Mutating an antibody Fv against an HTH cro/C1-type domain-containing protein

The target is an HTH cro/C1-type domain-containing protein from Alteromonadales: MLDQDEVNALISKNLRAIRLERGYSLQRLGDVLNCSNQQYSLFELNKNRIFAAQLALIADFYGVDIGYFFSE

The starting Fv, numbered sequentially along each chain, is: VH: QVQLKESGPGLVQPSQTLSLTCTVSGFSLTKHMVNWVRQATGRGLEWMGGVDPGDTKLYNSALKSRLTITRDTSKSQVFLKMHSLQSEDTATYYCARMYPPIRGKESDKSAWGQGTTVTVSS VL: DIQMTQSPASLSASLGETVTIECRASEDITDELAWYQQKPGKSPQLLIYNADKLDTGVPSRFSGSGSGTQYSLKINSLQSEDVASYFCQHSYGDPKTFGGGTKLELK

Backbone model:
Amino acid sequence: MLDQDEVNALISKNLRAIRLERGYSLQRLGDVLNCSNQQYSLFELNKNRIFAAQLALIADFYGVDIGYFFSE
Amino acid sequence: QVQLKESGPGLVQPSQTLSLTCTVSGFSLTKHMVNWVRQATGRGLEWMGGVDPGDTKLYNSALKSRLTITRDTSKSQVFLKMHSLQSEDTATYYCARMYPPIRGKESDKSAWGQGTTVTVSS
Amino acid sequence: DIQMTQSPASLSASLGETVTIECRASEDITDELAWYQQKPGKSPQLLIYNADKLDTGVPSRFSGSGSGTQYSLKINSLQSEDVASYFCQHSYGDPKTFGGGTKLELK
Repeated sequence: MLDQDEVNALISKNLRAIRLERGYSLQRLGDVLNCSNQQYSLFELNKNRIFAAQLALIADFYGVDIGYFFSE
Repeated sequence: QVQLKESGPGLVQPSQTLSLTCTVSGFSLTKHMVNWVRQATGRGLEWMGGVDPGDTKLYNSALKSRLTITRDTSKSQVFLKMHSLQSEDTATYYCARMYPPIRGKESDKSAWGQGTTVTVSS
Repeated sequence: DIQMTQSPASLSASLGETVTIECRASEDITDELAWYQQKPGKSPQLLIYNADKLDTGVPSRFSGSGSGTQYSLKINSLQSEDVASYFCQHSYGDPKTFGGGTKLELK
């Protein structure tokens, strides 16, 4: 059975990993979601839950399958 | 393996235009930002600018009026052009992918080029 | 632009000592801070990302700490190969500015 806390932590970890590896600032990802650097950083820190539509926008921005954020 | 290599003239004259090329291998320019960073002898690192995976160019505001960064993804090359060179532009110029893979298991830790020294004679 | 202020600008220490280098950001950068090491004659190399995460292969005698606007790099049990310049850098926004650097020398 999937644990929601574990899945959310994995999403947050993957959000940070792809952003850093691609070289984007927090500001750039905030712009993708039309939110502040601070608001976006809370998704990466697993302090706010990201909505499915927001995650879809990010996947589209990066040109990756949304499954990336759920994989190890 | 991830590699970046700077190339260009080592000696240029004041007021001329500097043209540098960064040739990359082991990664795609459409997936990773490449940055230009310079360092005058005995000085700190200065981020000059970069080009992100979406081809957005970002510039240090102090250099923006005379700096142009472009890329050719089919040749895996990033270009730097800087006009109106002065003696204070004498530096080692690096191109860099500033973060190594975090999630990927790639073991190559060389994310910076070796640098190319540019001397502006006066 | 976010200014990054490093201190000290230079530092001399003996083998086996513990040293600390400070980095202050002009605004809260939410732990979006990296530390780079540049050995003499070499290109910079990443040591620490996200304020406290060691890059792969970095010796555990290096550690990072801090939050908000104040961050530190600590080197325990200084070794001769640690003679280098150290730079902090943020990725909170663009431009991704560096601190002024700290040159570490052996006594």

All structures and binding effects described here are predicted by computation, not measured in a laboratory.

1. With the starting design as the reference, what do light Y49H and light Y92K do? They are predicted to impair binding. Light Y92, in CDR-L3, lies against target L26, N37 and Q38, whereas lysine keeps contact only with L26. At light framework position 49, histidine loses a faint contact with target L20. A charge beside the nonpolar L26 may be unwelcome, but the two mutations are not tested apart.

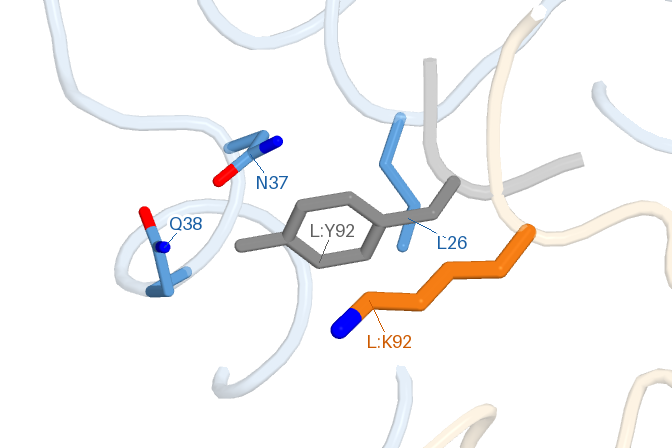
Light Y92K is shown with the old side chain in gray, the new one in orange, and target L26, N37 and Q38 in blue. Here and below, any dashes link polar atoms that lie close in one sampled model; the text counts only contacts that most of the models share.

2. How does the design fare with heavy M33D and light Y92Q? Predicted binding is greatly impaired, and no reliable complex emerges. In the reference, heavy M33 in CDR-H1 rests on target G23 and shares a backbone hydrogen bond with target R22. Aspartate would place a charge in that close contact, which could be costly, while glutamine removes the ring at light 92.

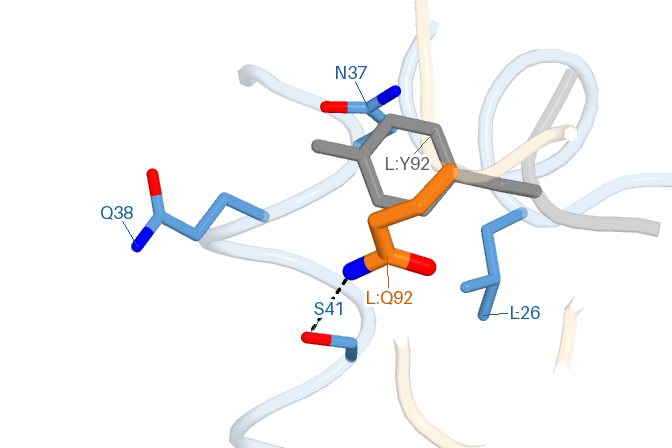
Light Y92Q is shown beside target L26, N37, Q38 and S41.

3. What follows from heavy Y99L, heavy R103Y and light Y92F? The three are predicted to impair binding severely, leaving the new contacts uncertain. In the reference's CDR-H3, heavy Y99 meets target L20, and heavy R103 hydrogen-bonds to target N14, S71 and the backbone of Y68. Tyrosine probably cannot reproduce arginine's spread of hydrogen bonds, although the other mutations may contribute.

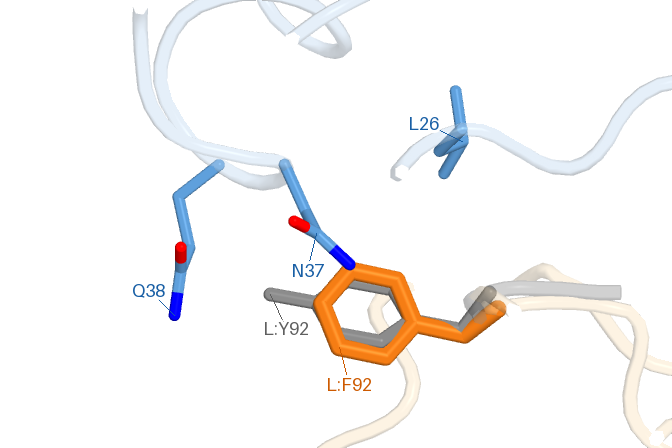
Light Y92F is laid onto the reference pose near target L26, N37 and Q38.

4. What happens with heavy R103K and light N50F? Predicted binding is about the same, so the reference stays. Lysine preserves the hydrogen bonds to target N14, S71 and the Y68 backbone, and also reaches E72. In CDR-L2, phenylalanine keeps the contact with target R16 and adds L20, while light Y92 loses its packing against target Q38. Another long, positive side chain appears able to stand in for heavy R103.

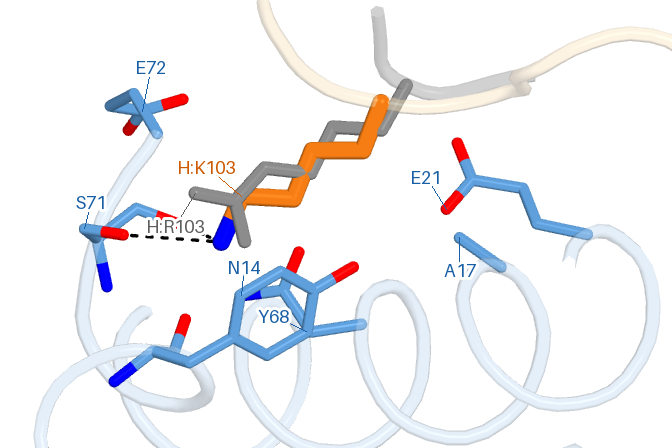
Heavy R103K is shown among target N14, Y68, S71 and E72.

5. How do heavy H32Y, heavy D52G and heavy Y99F act together? They are predicted to impair binding. Tyrosine in CDR-H1 still lies against target E21 but lacks histidine's hydrogen bond to its backbone. Glycine in CDR-H2 gives up most of the contact with target Y24, while phenylalanine stays on target L20. The losses seem to outweigh gains elsewhere, including a salt bridge from light E32 to target R16.

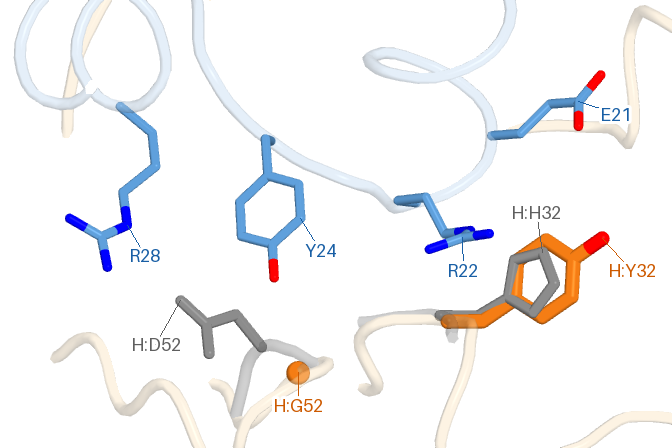
Heavy H32Y and D52G appear with target E21, R22, Y24 and R28.

6. What is the effect of heavy P101Y with heavy R103T? This CDR-H3 pair is predicted to impair binding. Threonine makes no lasting contact where arginine engages target N14, Y68 and S71, plausibly because it is too short. Heavy 101 stays peripheral, grazing target L20 instead of E21. Elsewhere, heavy K31 loses its hold on target R22.

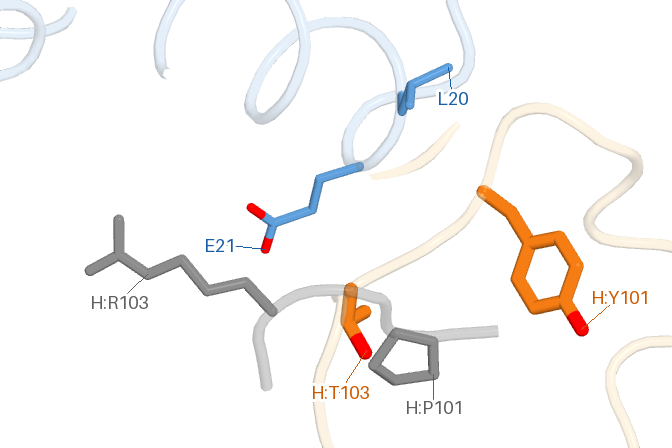
Heavy R103T and P101Y appear near target L20 and E21, with the old binder laid onto the new pose.

7. Where do light T30S and light S91H leave the design? Predicted binding is essentially unchanged, and neither mutation is kept. Serine, like threonine, only skims target L26 and S41 from CDR-L1. Histidine in CDR-L3 loses a backbone hydrogen bond with target L26, while light E32 gains a salt bridge to target R16. Gains and losses across the interface may roughly cancel.

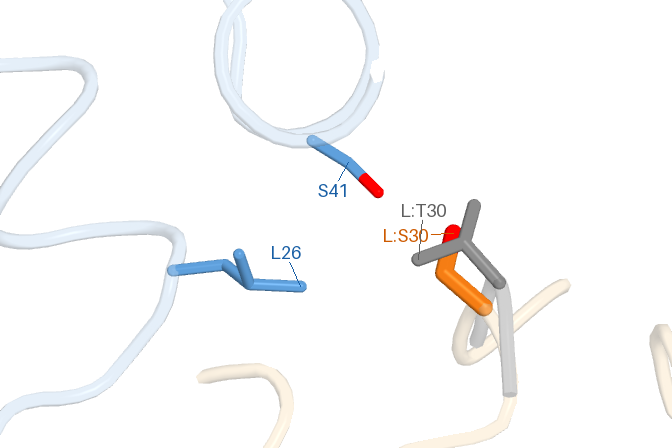
Light T30S is shown next to target L26 and S41.

8. What comes of heavy Y99G, light E32W and light Y92R? They are predicted to impair binding sharply, and the complex cannot be placed with confidence. In the reference, light E32 in CDR-L1 forms a salt bridge with target R19, which tryptophan cannot make. The rings lying against target L20 and L26 are also removed, so this round singles out no one cause.

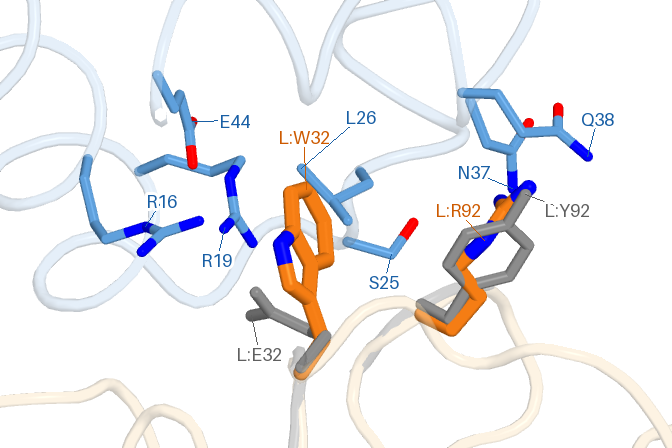
Light Y92R and E32W are laid onto the reference pose near target R16, R19, L26, N37 and Q38.

9. How does the design respond to heavy G54D and heavy Y99G? The pair is predicted to improve binding and is carried into the new reference. In CDR-H2, where glycine only brushes target Y24, aspartate forms a salt bridge with target R28. Removing the tyrosine loosens contact with target L20, but heavy P100 takes up that packing, and the backbone of heavy G104 gains a hydrogen bond to target E21. The charge pair, a resettled CDR-H3, or both could account for the gain.

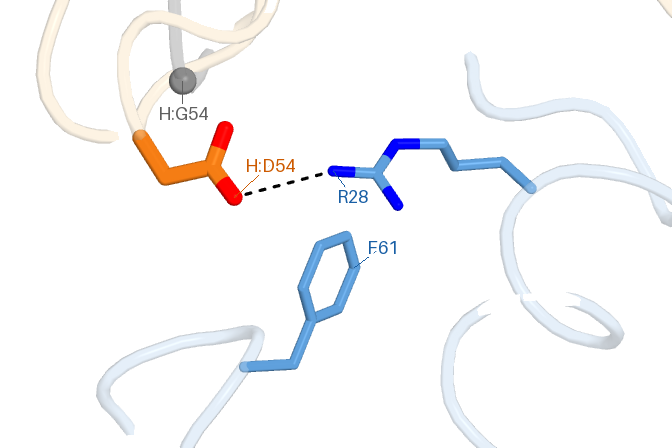
Heavy G54D is shown with target R28 and F61.

10. What do heavy D54I and heavy R103N do to this reference? They are predicted to impair binding. Isoleucine trades the salt bridge with target R28 for nonpolar contact with target F61. Asparagine loses arginine's network around target N14, Y68 and S71, and heavy I102 and G104 lose their backbone hydrogen bonds to target E21. The added packing apparently cannot repay these polar losses.

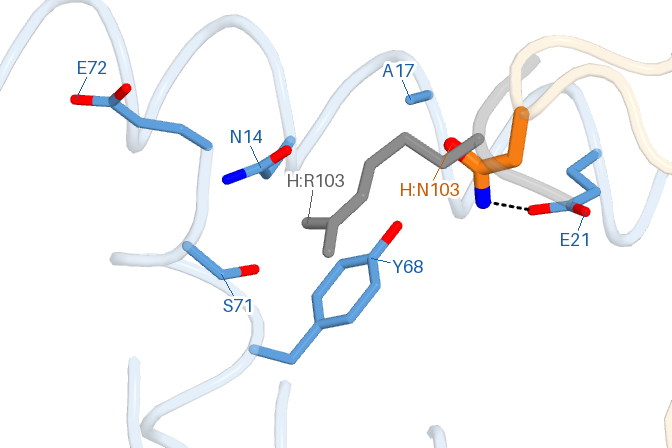
Heavy R103N appears among target N14, E21, Y68 and S71.

11. What results from heavy D52F and heavy P101I? Binding is predicted to improve, and both mutations join the reference. Heavy D52, by now salt-bridged to target R28 as well as lying against Y24, gives way to a ring that packs against both. Heavy 101 only grazes target E21 before and after. An aromatic face may suit this site while heavy D54 supplies the charge, though an indirect effect of isoleucine on the loop is also possible.

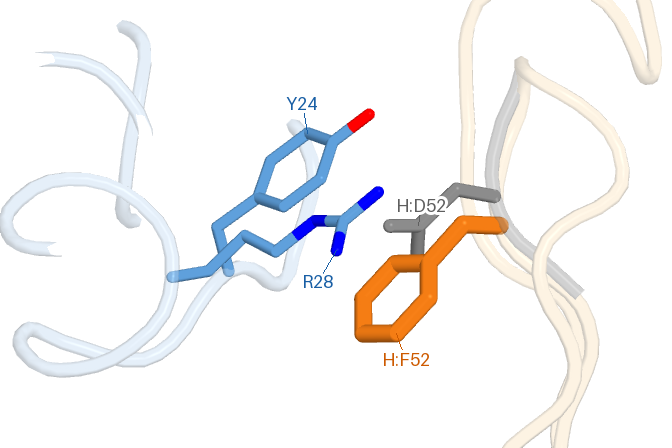
Heavy D52F is shown beside target Y24 and R28.

12. How do heavy R103V and light E32M fare? They are predicted to impair binding greatly, with no trustworthy bound arrangement. Valine's side chain cannot hydrogen-bond to target N14 or S71, and methionine cannot replace the salt bridges that light E32 now makes with target R16 and R19. Removing two polar anchors at once is a likely explanation.

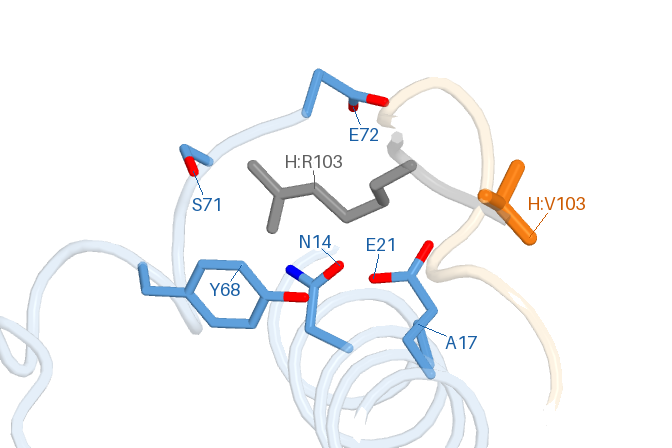
Heavy R103V is laid onto the reference pose among target N14, Y68, S71 and E72.

13. What about heavy G104M with light Y49S? Predicted binding is severely impaired, and the variant's placement is uncertain. In the reference, the backbone of heavy G104 in CDR-H3 hydrogen-bonds to target E21, and light Y49 rests on target L20. Methionine may crowd the loop or disfavor a shape that glycine allows, while serine is probably too small to cover the leucine.

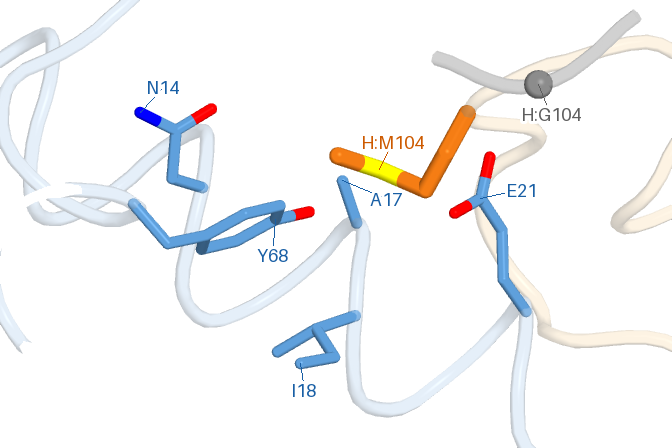
Heavy G104M is laid onto the reference pose near target N14, A17, I18, E21 and Y68.

14. What changes with heavy H32A and heavy I102S? The pair is predicted to impair binding by a wide margin. Heavy I102 in CDR-H3 spans target A17, L20 and E21, but serine retains only A17. Alanine scarcely reaches target R22, where histidine packs, and heavy 102 and 103 both lose backbone hydrogen bonds to target E21. Smaller side chains seem to leave this helix poorly covered.

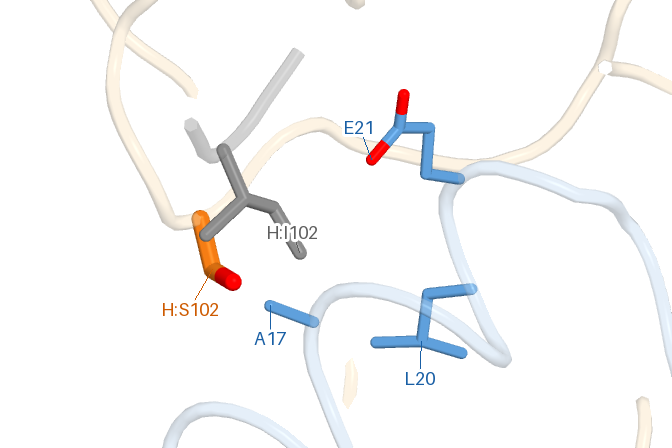
Heavy I102S is shown with target A17, L20 and E21.

15. What is the outcome of light T30Q, light Y92L and light K96R? They are predicted to improve binding, and all three enter the reference. Glutamine settles against target L26, which threonine only skims. Leucine also packs there, though the backbone hydrogen bonds at light 92 and its contact with target N37 disappear. Arginine in CDR-L3 keeps the hydrogen bond to the target G23 backbone but loses packing on S25, and heavy H32 regains its bond to the target E21 backbone. Closer enclosure of L26 may help, but these mixed changes do not fully explain the gain.

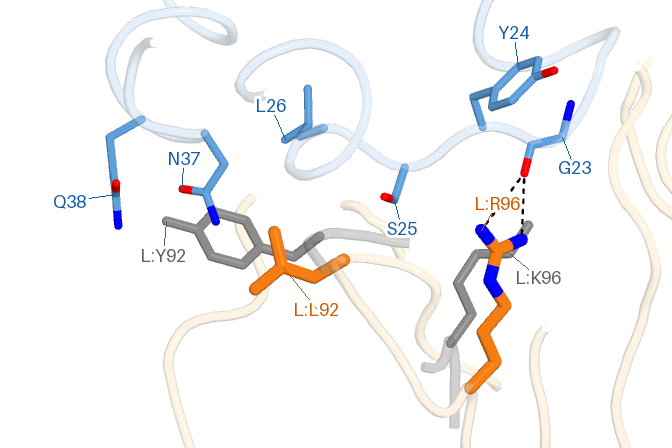
Light Y92L and K96R appear with target G23, S25, L26 and N37.

16. How does the design do with heavy I101Y and light N50Y? The mutations are predicted to impair binding. Light Y50 adds a hydrogen bond to target R16 and packing against L20, while heavy 101 remains at the margin of target E21. Light L92 loses its packing on target L26, which may matter, but the contacts at the mutated positions do not explain the decline.

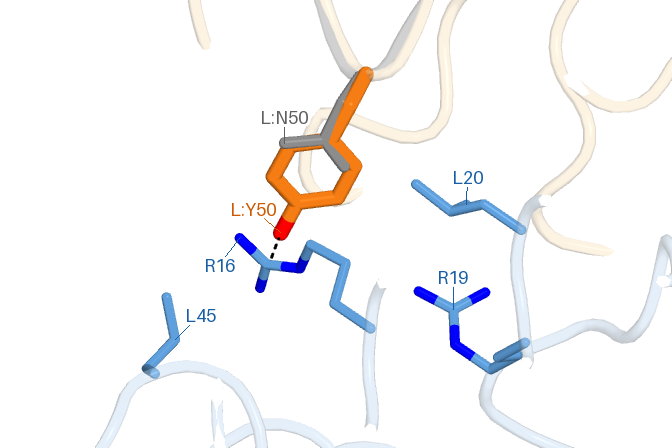
Light N50Y is shown near target R16, R19, L20 and L45.

17. What do heavy I102L and light D94S bring? They are predicted to impair binding. Leucine keeps isoleucine's contacts with target A17, L20 and E21, while serine in CDR-L3 loses a faint contact with target Q27. Heavy R103 also loses its hydrogen bond to the target E72 backbone. Such small differences offer no clear cause.

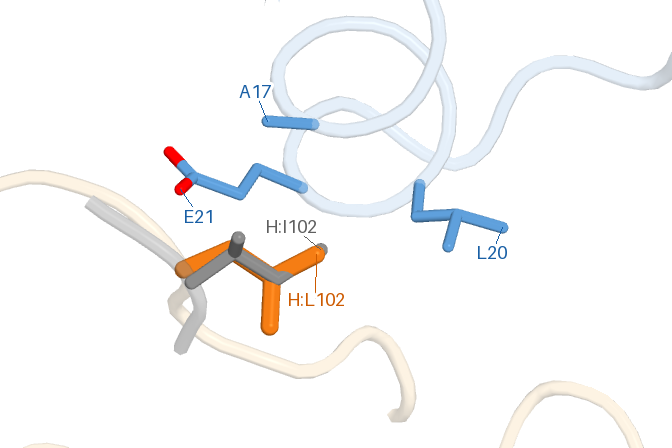
Heavy I102L appears beside target A17, L20 and E21.

The best design comes from round 15 and is predicted to bind far better than the start. It carries heavy D52F, G54D, Y99G and P101I with light T30Q, Y92L and K96R: VH: QVQLKESGPGLVQPSQTLSLTCTVSGFSLTKHMVNWVRQATGRGLEWMGGVFPDDTKLYNSALKSRLTITRDTSKSQVFLKMHSLQSEDTATYYCARMGPIIRGKESDKSAWGQGTTVTVSS VL: DIQMTQSPASLSASLGETVTIECRASEDIQDELAWYQQKPGKSPQLLIYNADKLDTGVPSRFSGSGSGTQYSLKINSLQSEDVASYFCQHSLGDPRTFGGGTKLELK

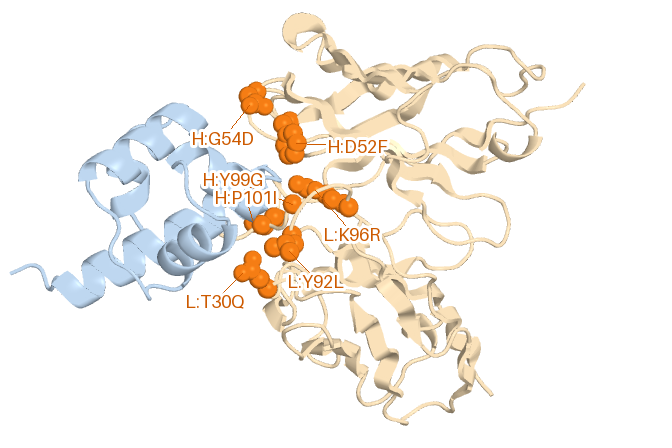
The final complex has the target in pale blue and the binder in pale orange, with side chains that differ from the start as orange spheres.

Because every round combines mutations, preferences at single positions are inferences. In CDR-H3, the predictions favor isoleucine at heavy 102 across target A17, L20 and E21, a long positive side chain at heavy 103 reaching target N14, Y68 and S71, and glycine at heavy 104. Heavy 99 can be small when heavy P100 and light Y49 cover target L20. Heavy H32 and M33 hold the target backbone from E21 to G23, while an aromatic residue at heavy 52 and an acidic one at heavy 54 suit target Y24 and R28.

On the light chain, the predictions favor glutamate at 32 opposite target R19, glutamine at 30 and leucine at 92 around target L26, and a long hydrogen-bond donor at 96 for the target G23 backbone. They disfavor combinations that put a neutral residue at heavy 103, remove the acid at light 32 or heavy 54, or shrink heavy 102 or light 49. Extra aromatic contact at light 50 brings no predicted gain in the pairings tried.